The target is the restriction endonuclease type IV Mrr domain-containing protein from Pseudomonadota, or possibly one domain of it: MNNWKKLEKHVQEVYSFLLNMKDEGIVVGHDVQIIDKMGRSHQVDVFYQFEKAGVIHKVAIECKDHGRPIDNGLVAKFYGKLINAGDIRKVMISKYGYQKLAKEIAEDNDVLLLTIDELPKLNELIAGRIKSVALPDDTTIGEPFWTIMELRNGSVSGSYYGIDNVTNHKDFVLFYSRDHAQRFFREEELDSKNWCIRGMPQYVFRGFLLMLQFFESRGYGASIFFVSPEISERDRFYRMSMSSEVLGEQYYLGEMPVLKRD

The starting design is a 76-residue minibinder: MGVINVGKELLDIGREFIEEIKRIKKDESLSEEEKEELIQNIKMAMRVLFFFMLEYLPPEEWKEYEKIKEAYREVT

This is the structural model for those sequences.
């Protein structure tokens, strides 16, 4: 496999994984045939689409590993082959950049031009979306759960607060409400400089369940902590141990990928 | 009580998967077809694990990620 085919496949594989961790149904294709309105087939190097707010967004990427800056003819060929394929965002990636007229033609026809050096920018944009799944901020609402995460220098580190379990490891802590998490936080006397409460909506929860599947074989688990709705002598937290399988079945609305070894 | 260090655990899991691939390759009680099937299952898990490492590892641990990625390439 030559160097630009390795790049195309690597880009496809990375984005296919990253996008499927956050938004179910995003398919990132490599060497994709796009059928236009006339029934003609056109090849693009990388293609993906996703739905947001009821609108389908399509992106086609052409990768060029030429030994010189890309001329306007190559840019025009790219957008021209897709002119009858509907509303598709067009992106070109090249090794040595673009000639001035190529930049002008791309701007006129809404083709985004990137160089290989700008790949970290695209990766940073995708990583930012994935960080919002893995590292929720303090405005994220927790449905179905809330949890406690570690702060390092004021930022969520990606690590979690854990409670000892029967396998001599730790359970992640989950709460049905922010109020329960706040009560637990106070009773455990957690330092707000080192710990924070974060919401775990469906898209965060999916990533959490996948991680938990890996961790379960190492003795980690998860527990839901809740308080009786009645004020009583036993007004304290109850703990319910939960597997990733049960959590997924009971609280995840989508279809969970299963990490099995046959 | 304390921290669940997600980054450290992901690195340890990755190392264990690589060692399991090596063990399967050397297992003379397995046919080549059985070895291929078992290793393929680990490969699928490793792809997911690598993406989690990209999100959860702080910059000071990226050397360890690169070492695991290279070791994985050598056994696959």
């Amino acid at each position: 496999m030559n160097n630009w085919k390795k790049l195309e496949k690597h880009v496809q594989e990375v984005y296919s994984f990253l996008l499927n961790m956050k938004d179910e149904g995003i398919v990132v294709g490599h060497d994709v045939q796009i059928i236009d309105k006339m029934g003609r087939s056109h090849q693009v190097d990388v293609f993906y689409q996703f739905e947001k707010a009821g609108v389908i967004h399509k992106v086609a990427i052409e990768c060029k590993d030429h030994g010189r800056p890309i001329d306007n003819g190559l840019v025009a060929k790219f957008y021209g082959k897709l002119i009858n394929a509907g509303d598709i965002r067009k992106v070109m990636i090249s090794k040595y950049g673009y000639q001035k007229l190529a930049k002008e033609i791309a701007e006129d026809n809404d083709v985004l031009l990137l160089t290989i050096d700008e790949l970290p920018k695209l990766n940073e944009l995708i990583a930012g979306r994935i960080k919002s799944v893995a590292l929720p901020d303090d405005t994220t609402i927790g449905e179905p759960f809330w949890t406690i995460m570690e702060l390092r220098n004021g930022s969520v580190s990606g690590s979690y607060y854990g409670i000892d379990n029967v396998t001599n490891h730790k359970d992640f802590v989950l709460f049905y409400s922010r109020d329960h998490a706040q009560r637990f936080f106070r009773e455990e006397e957690l330092d707000s400089k080192n710990w924070c409460i974060r919401g775990m909506p469906q898209y965060v929860f999916r990533g959490f369940l996948l991680m938990l599947q890996f961790f379960e074989s190492r003795g980690y688990g998860a527990s839901i902590f809740f308080v009786s709705p009645e004020i009583s002598e036993r007004d304290r937290f109850y703990r319910m141990s939960m597997s990733s399988e049960v959590l997924g079945e009971q609280y995840y609305l989508g279809e969970m990928p299963v990490l099995k070894r046959d | 009580m304390g921290v669940i260090n997600v980054g450290k655990e992901l690195l340890d899991i990755g190392r264990e998967f690589i060692e399991e691939i090596k063990r399967i390759k050397k297992d003379e009680s397995l046919s080549e077809e059985e070895k291929e099937e078992l290793i393929q299952n680990i490969k699928m898990a490793m792809r997911v694990l690598f993406f989690f490492m990209l999100e959860y590892l702080p910059p000071e641990e990226w050397k360890e990620y690169e070492k695991i990625k290279e070791a994985y390439r050598e056994v696959t």

The binder's N-terminal loop hydrogen-bonds along target residues S159 to G162. Its first two helices meet a hydrophobic patch formed by the target's L210, M211, F214 and F215, bordered by R218 and Y220, and the second helix also reaches the target's F17, M21 and A134. All structures and outcomes here are computed predictions, and none has been measured.

Binder F52, in helix 2, rests against target M21, L210 and F214. How does F52→L fare in the first trial?

It scores far above the starting design and is carried forward. Leucine keeps target L210 and F214 and trades M21 for M211, while binder A45 gains contact with F214. The smaller side chain probably lets the helix seat better, even though binder D12 and R47 lose salt bridges.

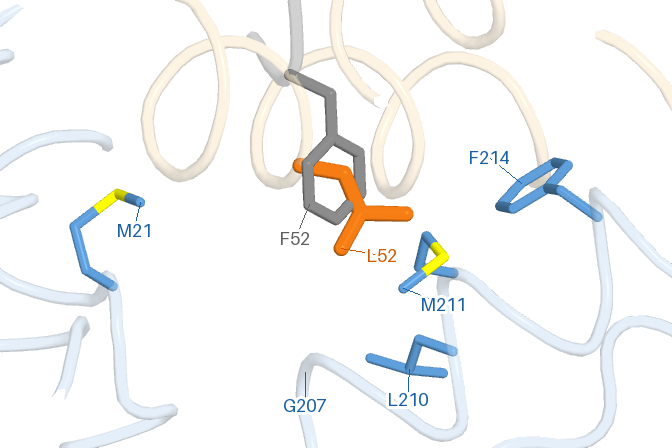
F52→L, with the old side chain gray, the new one orange, and target residues including M21, L210, M211 and F214 blue. In every panel, a dashed line is a polar contact in that particular model; the description keeps to bonds found in a majority of the models.

Binder V6, in helix 1, nestles among target S159, Y160, F172, M211 and F215, with a backbone hydrogen bond to S159. What does V6→A do?

The variant scores below the best design so far, so valine stays. Alanine only grazes the pocket and loses the hydrogen bond, which suggests it is too small to fill the space.

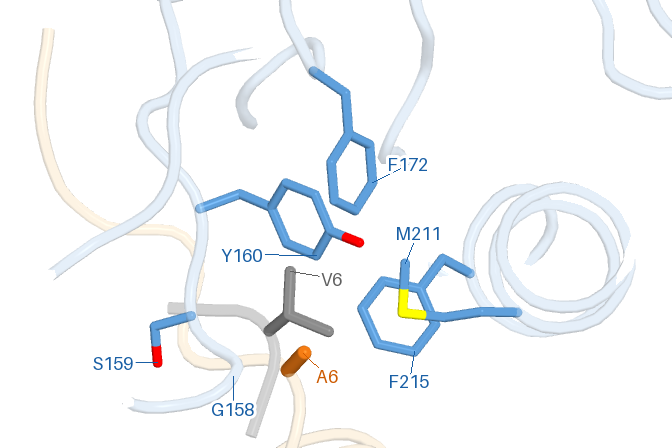
V6→A among target S159, Y160, F172, M211 and F215.

What happens with A45→K, at a helix 2 position that now touches target F214?

This edit scores above the best design so far and is kept. Lysine still touches F214, and a few contacts elsewhere disappear, so the contacts do not explain the gain. Its long aliphatic stem may cover the ring better than a methyl group can.

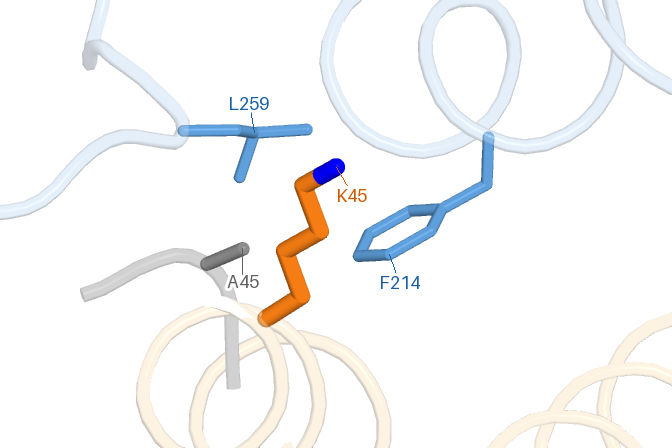
A45→K beside target F214 and L259.

Binder R47, also in helix 2, has no lasting contact with the target at this stage. Does R47→A matter?

The two designs score about level, and arginine remains. Alanine touches target L119 and makes a backbone hydrogen bond to N123, but these bring no clear predicted benefit.

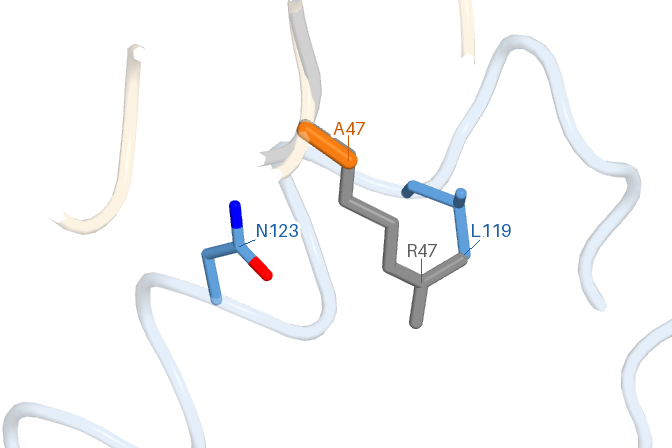
R47→A near target L119 and N123, with the old binder laid onto the new pose.

Binder V6 still sits against target S159, Y160, F172, M211 and F215. Where does V6→F land?

It lands far below the best design so far and is dropped. The prediction cannot place the binder with confidence, so there are no reliable contacts to read. Taken with the alanine result, this suggests a pocket sized for something close to valine.

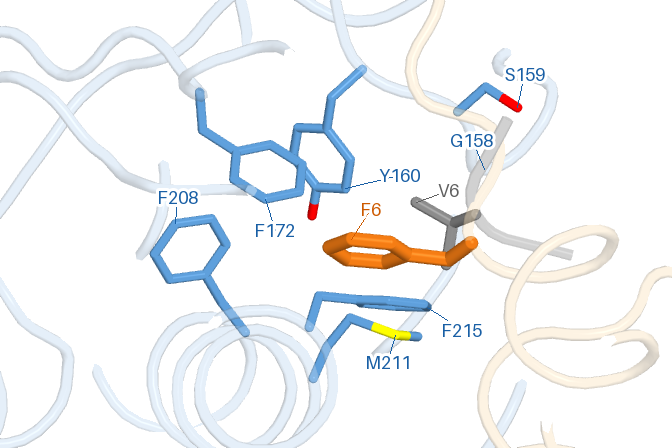
V6→F among target Y160, F172, F208, M211 and F215.

In helix 2, binder L49 leans on target F214. What follows from L49→W?

Tryptophan scores below leucine, which stays. Despite its size, the new side chain hardly reaches F214, perhaps because its rigid ring cannot settle where leucine does.

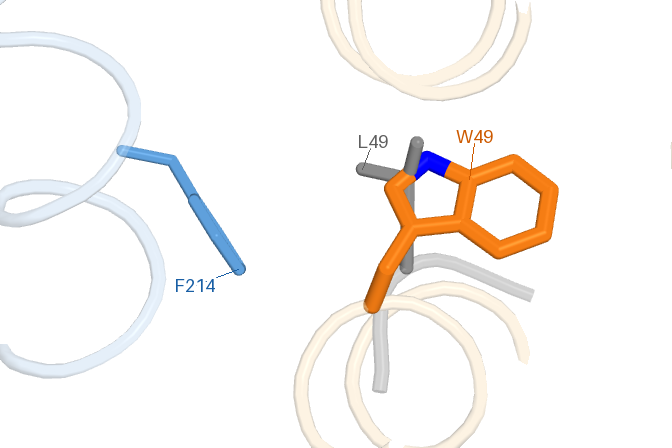
L49→W beside target F214.

Binder L52 contacts target L210, M211 and F214. With the binder's K45 now in place, how does L52→F compare?

The reversal scores far below the best design so far, and leucine is retained. Phenylalanine touches target L210 and F214 but misses M211. This agrees with the first trial and suggests that shape matters more here than hydrophobic bulk.

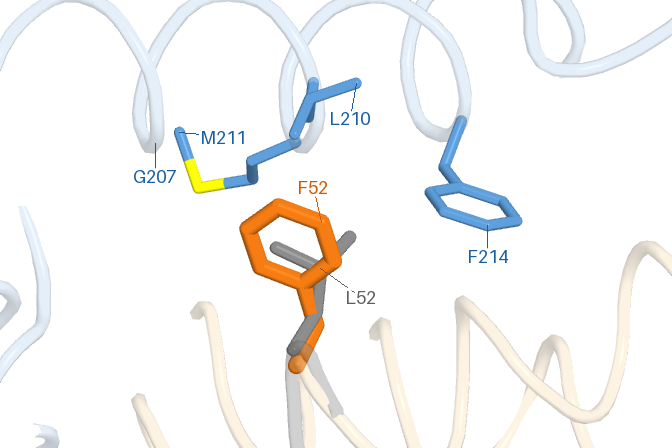
L52→F against target G207, L210, M211 and F214.

Binder E9, in helix 1, lies against target F215 and Y220, forming a salt bridge with R218 and a hydrogen bond to Y220. What is the effect of E9→Y?

The design scores far below the best so far and is set aside. Tyrosine touches the same target residues but makes neither polar interaction. The pose shifts, and binder K45 leaves target F214. Glutamate's charge probably helps hold the binder in register.

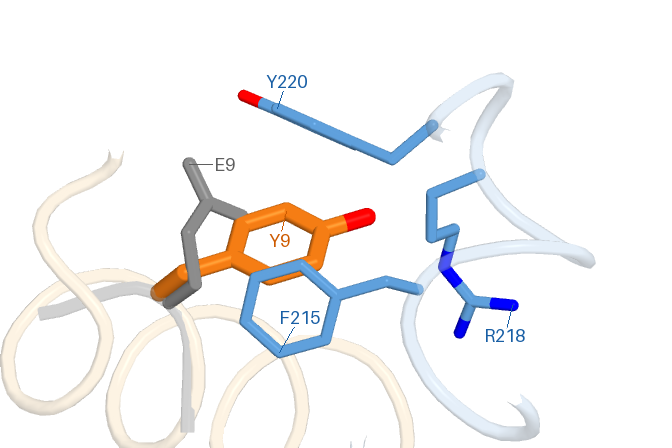
E9→Y beside target F215, R218 and Y220.

And what of E9→I, at that same glutamate paired with target R218 and Y220?

Isoleucine also scores below glutamate, though less severely, and is not kept. It retains contact with target F215 and Y220, but the salt bridge and hydrogen bond vanish and the pose again moves. Both replacements suggest that packing cannot stand in for the carboxylate.

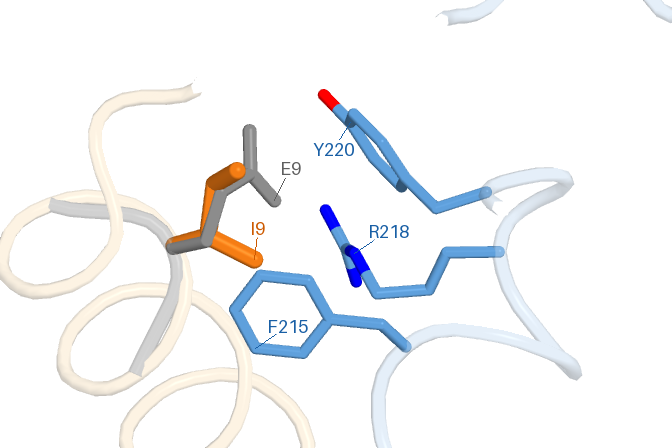
E9→I with target F215, R218 and Y220.

Binder D12, within helix 1, only brushes target R218. How does D12→P turn out?

It scores far below the best design so far, leaving aspartate in place. Proline rests against R218, but binder V6 loses its packing and hydrogen bond with target S159. Lacking an amide hydrogen, proline likely distorts the helix and disturbs contacts some distance away.

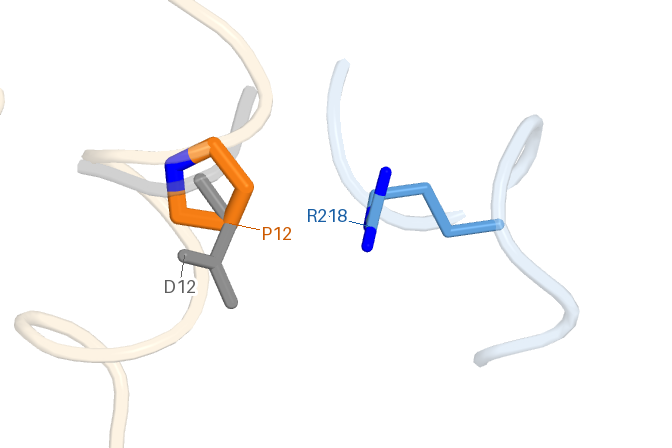
D12→P next to target R218.

Binder K45 lies against target F214. What does K45→V bring?

Valine scores far below lysine, so lysine stays. Contact with F214 persists, and binder Y56 loses target G158, which hardly explains so large a drop. Valine branches close to the backbone and may suit this helical position less well than unbranched lysine.

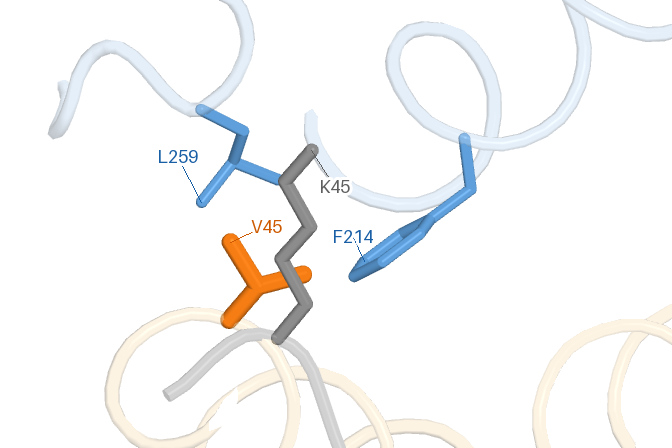
K45→V near target F214 and L259.

Near the end of helix 2, binder E55 touches target M21. What comes of E55→I?

The variant scores above the best design so far and takes its place. In a shifted pose, isoleucine meets target A134 and L135, and the backbones of binder L54 and I55 hydrogen-bond to target K131. Binder Y56 gains target L135 and a hydrogen bond to the F208 backbone. A nonpolar side chain probably suits this greasy surface better than a charged one.

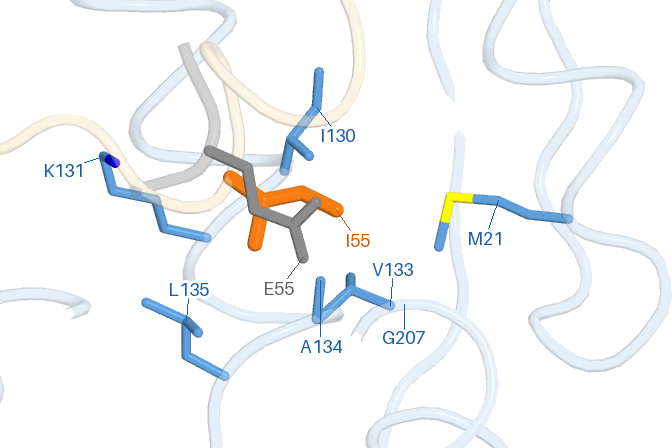
E55→I among target M21, I130, K131, A134 and L135.

Binder E66, in helix 3, touches target P120 and hydrogen-bonds to N123. How does E66→A score?

It comes out about even with the best design so far and is not adopted. Alanine makes no persistent target contact, so the glutamate's interactions appear to contribute little.

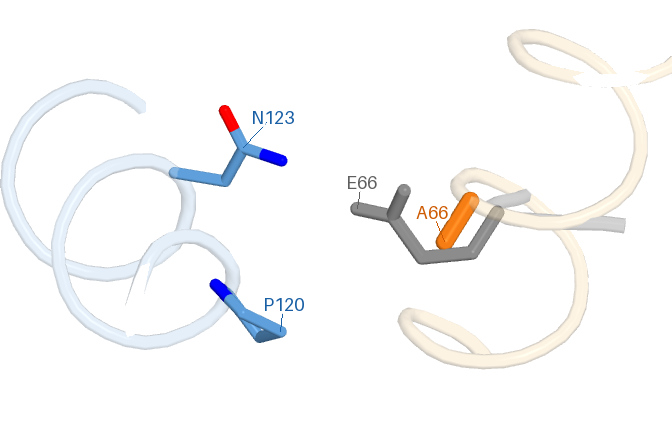
E66→A near target P120 and N123.

In the N-terminal loop, binder G2 shares a backbone hydrogen bond with target G162. What does G2→K change?

The score is essentially unchanged, and glycine stays. Lysine preserves the bond and adds contact with target Y161. The main chain seems to do the work here, and either residue can supply it.

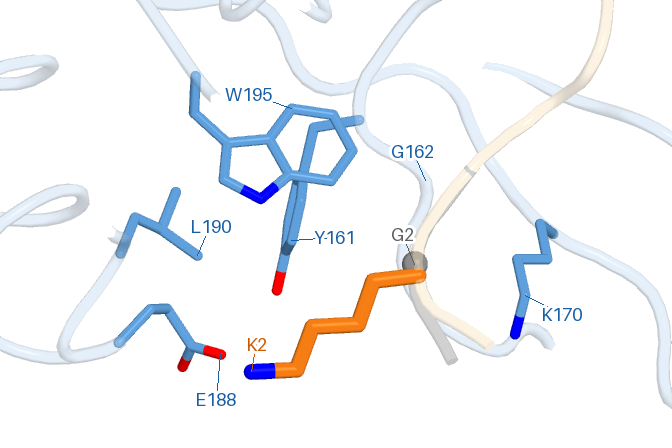
G2→K with target Y161, G162, K170 and W195.

In the current pose, binder R47 hydrogen-bonds to target S16 and lies against target F17. What does R47→A do now?

Again it scores level with the best design so far and is left out. Alanine has no stable target contact, and binder F51 also loses target F17. This part of the interface apparently carries little weight.

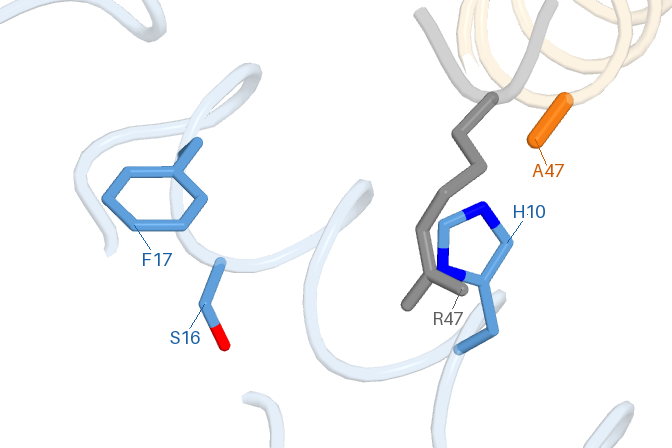
R47→A near target H10, S16 and F17.

Binder F51, in helix 2, sits against target F17, L18 and M21. What happens with F51→R?

Arginine scores about the same as phenylalanine, which is retained. The new side chain holds no lasting target contact, and binder L54 loses its hydrogen bond to target K131. As with the previous trial, the inference is that contacts around target F17 are dispensable.

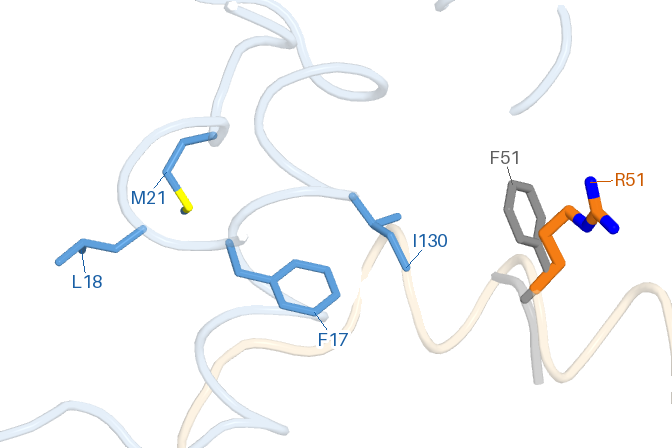
F51→R beside target F17, L18, M21 and I130.

The best design overall carries A45→K + F52→L + E55→I, scores far above the start, and has a confidently predicted interface: MGVINVGKELLDIGREFIEEIKRIKKDESLSEEEKEELIQNIKMKMRVLFFLMLIYLPPEEWKEYEKIKEAYREVT

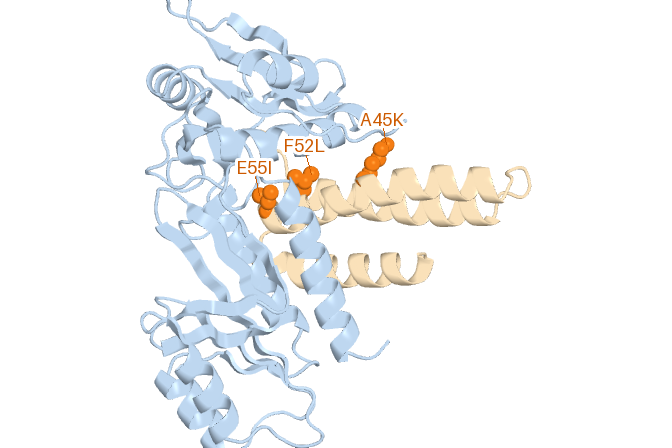
The whole final complex, with the target pale blue, the binder pale orange, and side chains that differ from the start as orange spheres.

Against this target, the predictions favor a close fit to the hydrophobic surface around L210, M211, F214 and F215. On the binder, that means valine at 6 and leucine at 49 and 52, with a long, unbranched lysine at 45. They also favor glutamate at binder position 9, paired with target R218 and Y220, and a nonpolar isoleucine at 55, facing target A134 and L135. Binder positions 2, 47, 51 and 66 tolerate the edits tried, so a modelled contact alone does not show that a side chain matters.

The predictions disfavor aromatic side chains at binder positions 6, 49 and 52, alanine at 6, loss of the carboxylate at 9, valine at 45, and proline at 12 within the first helix.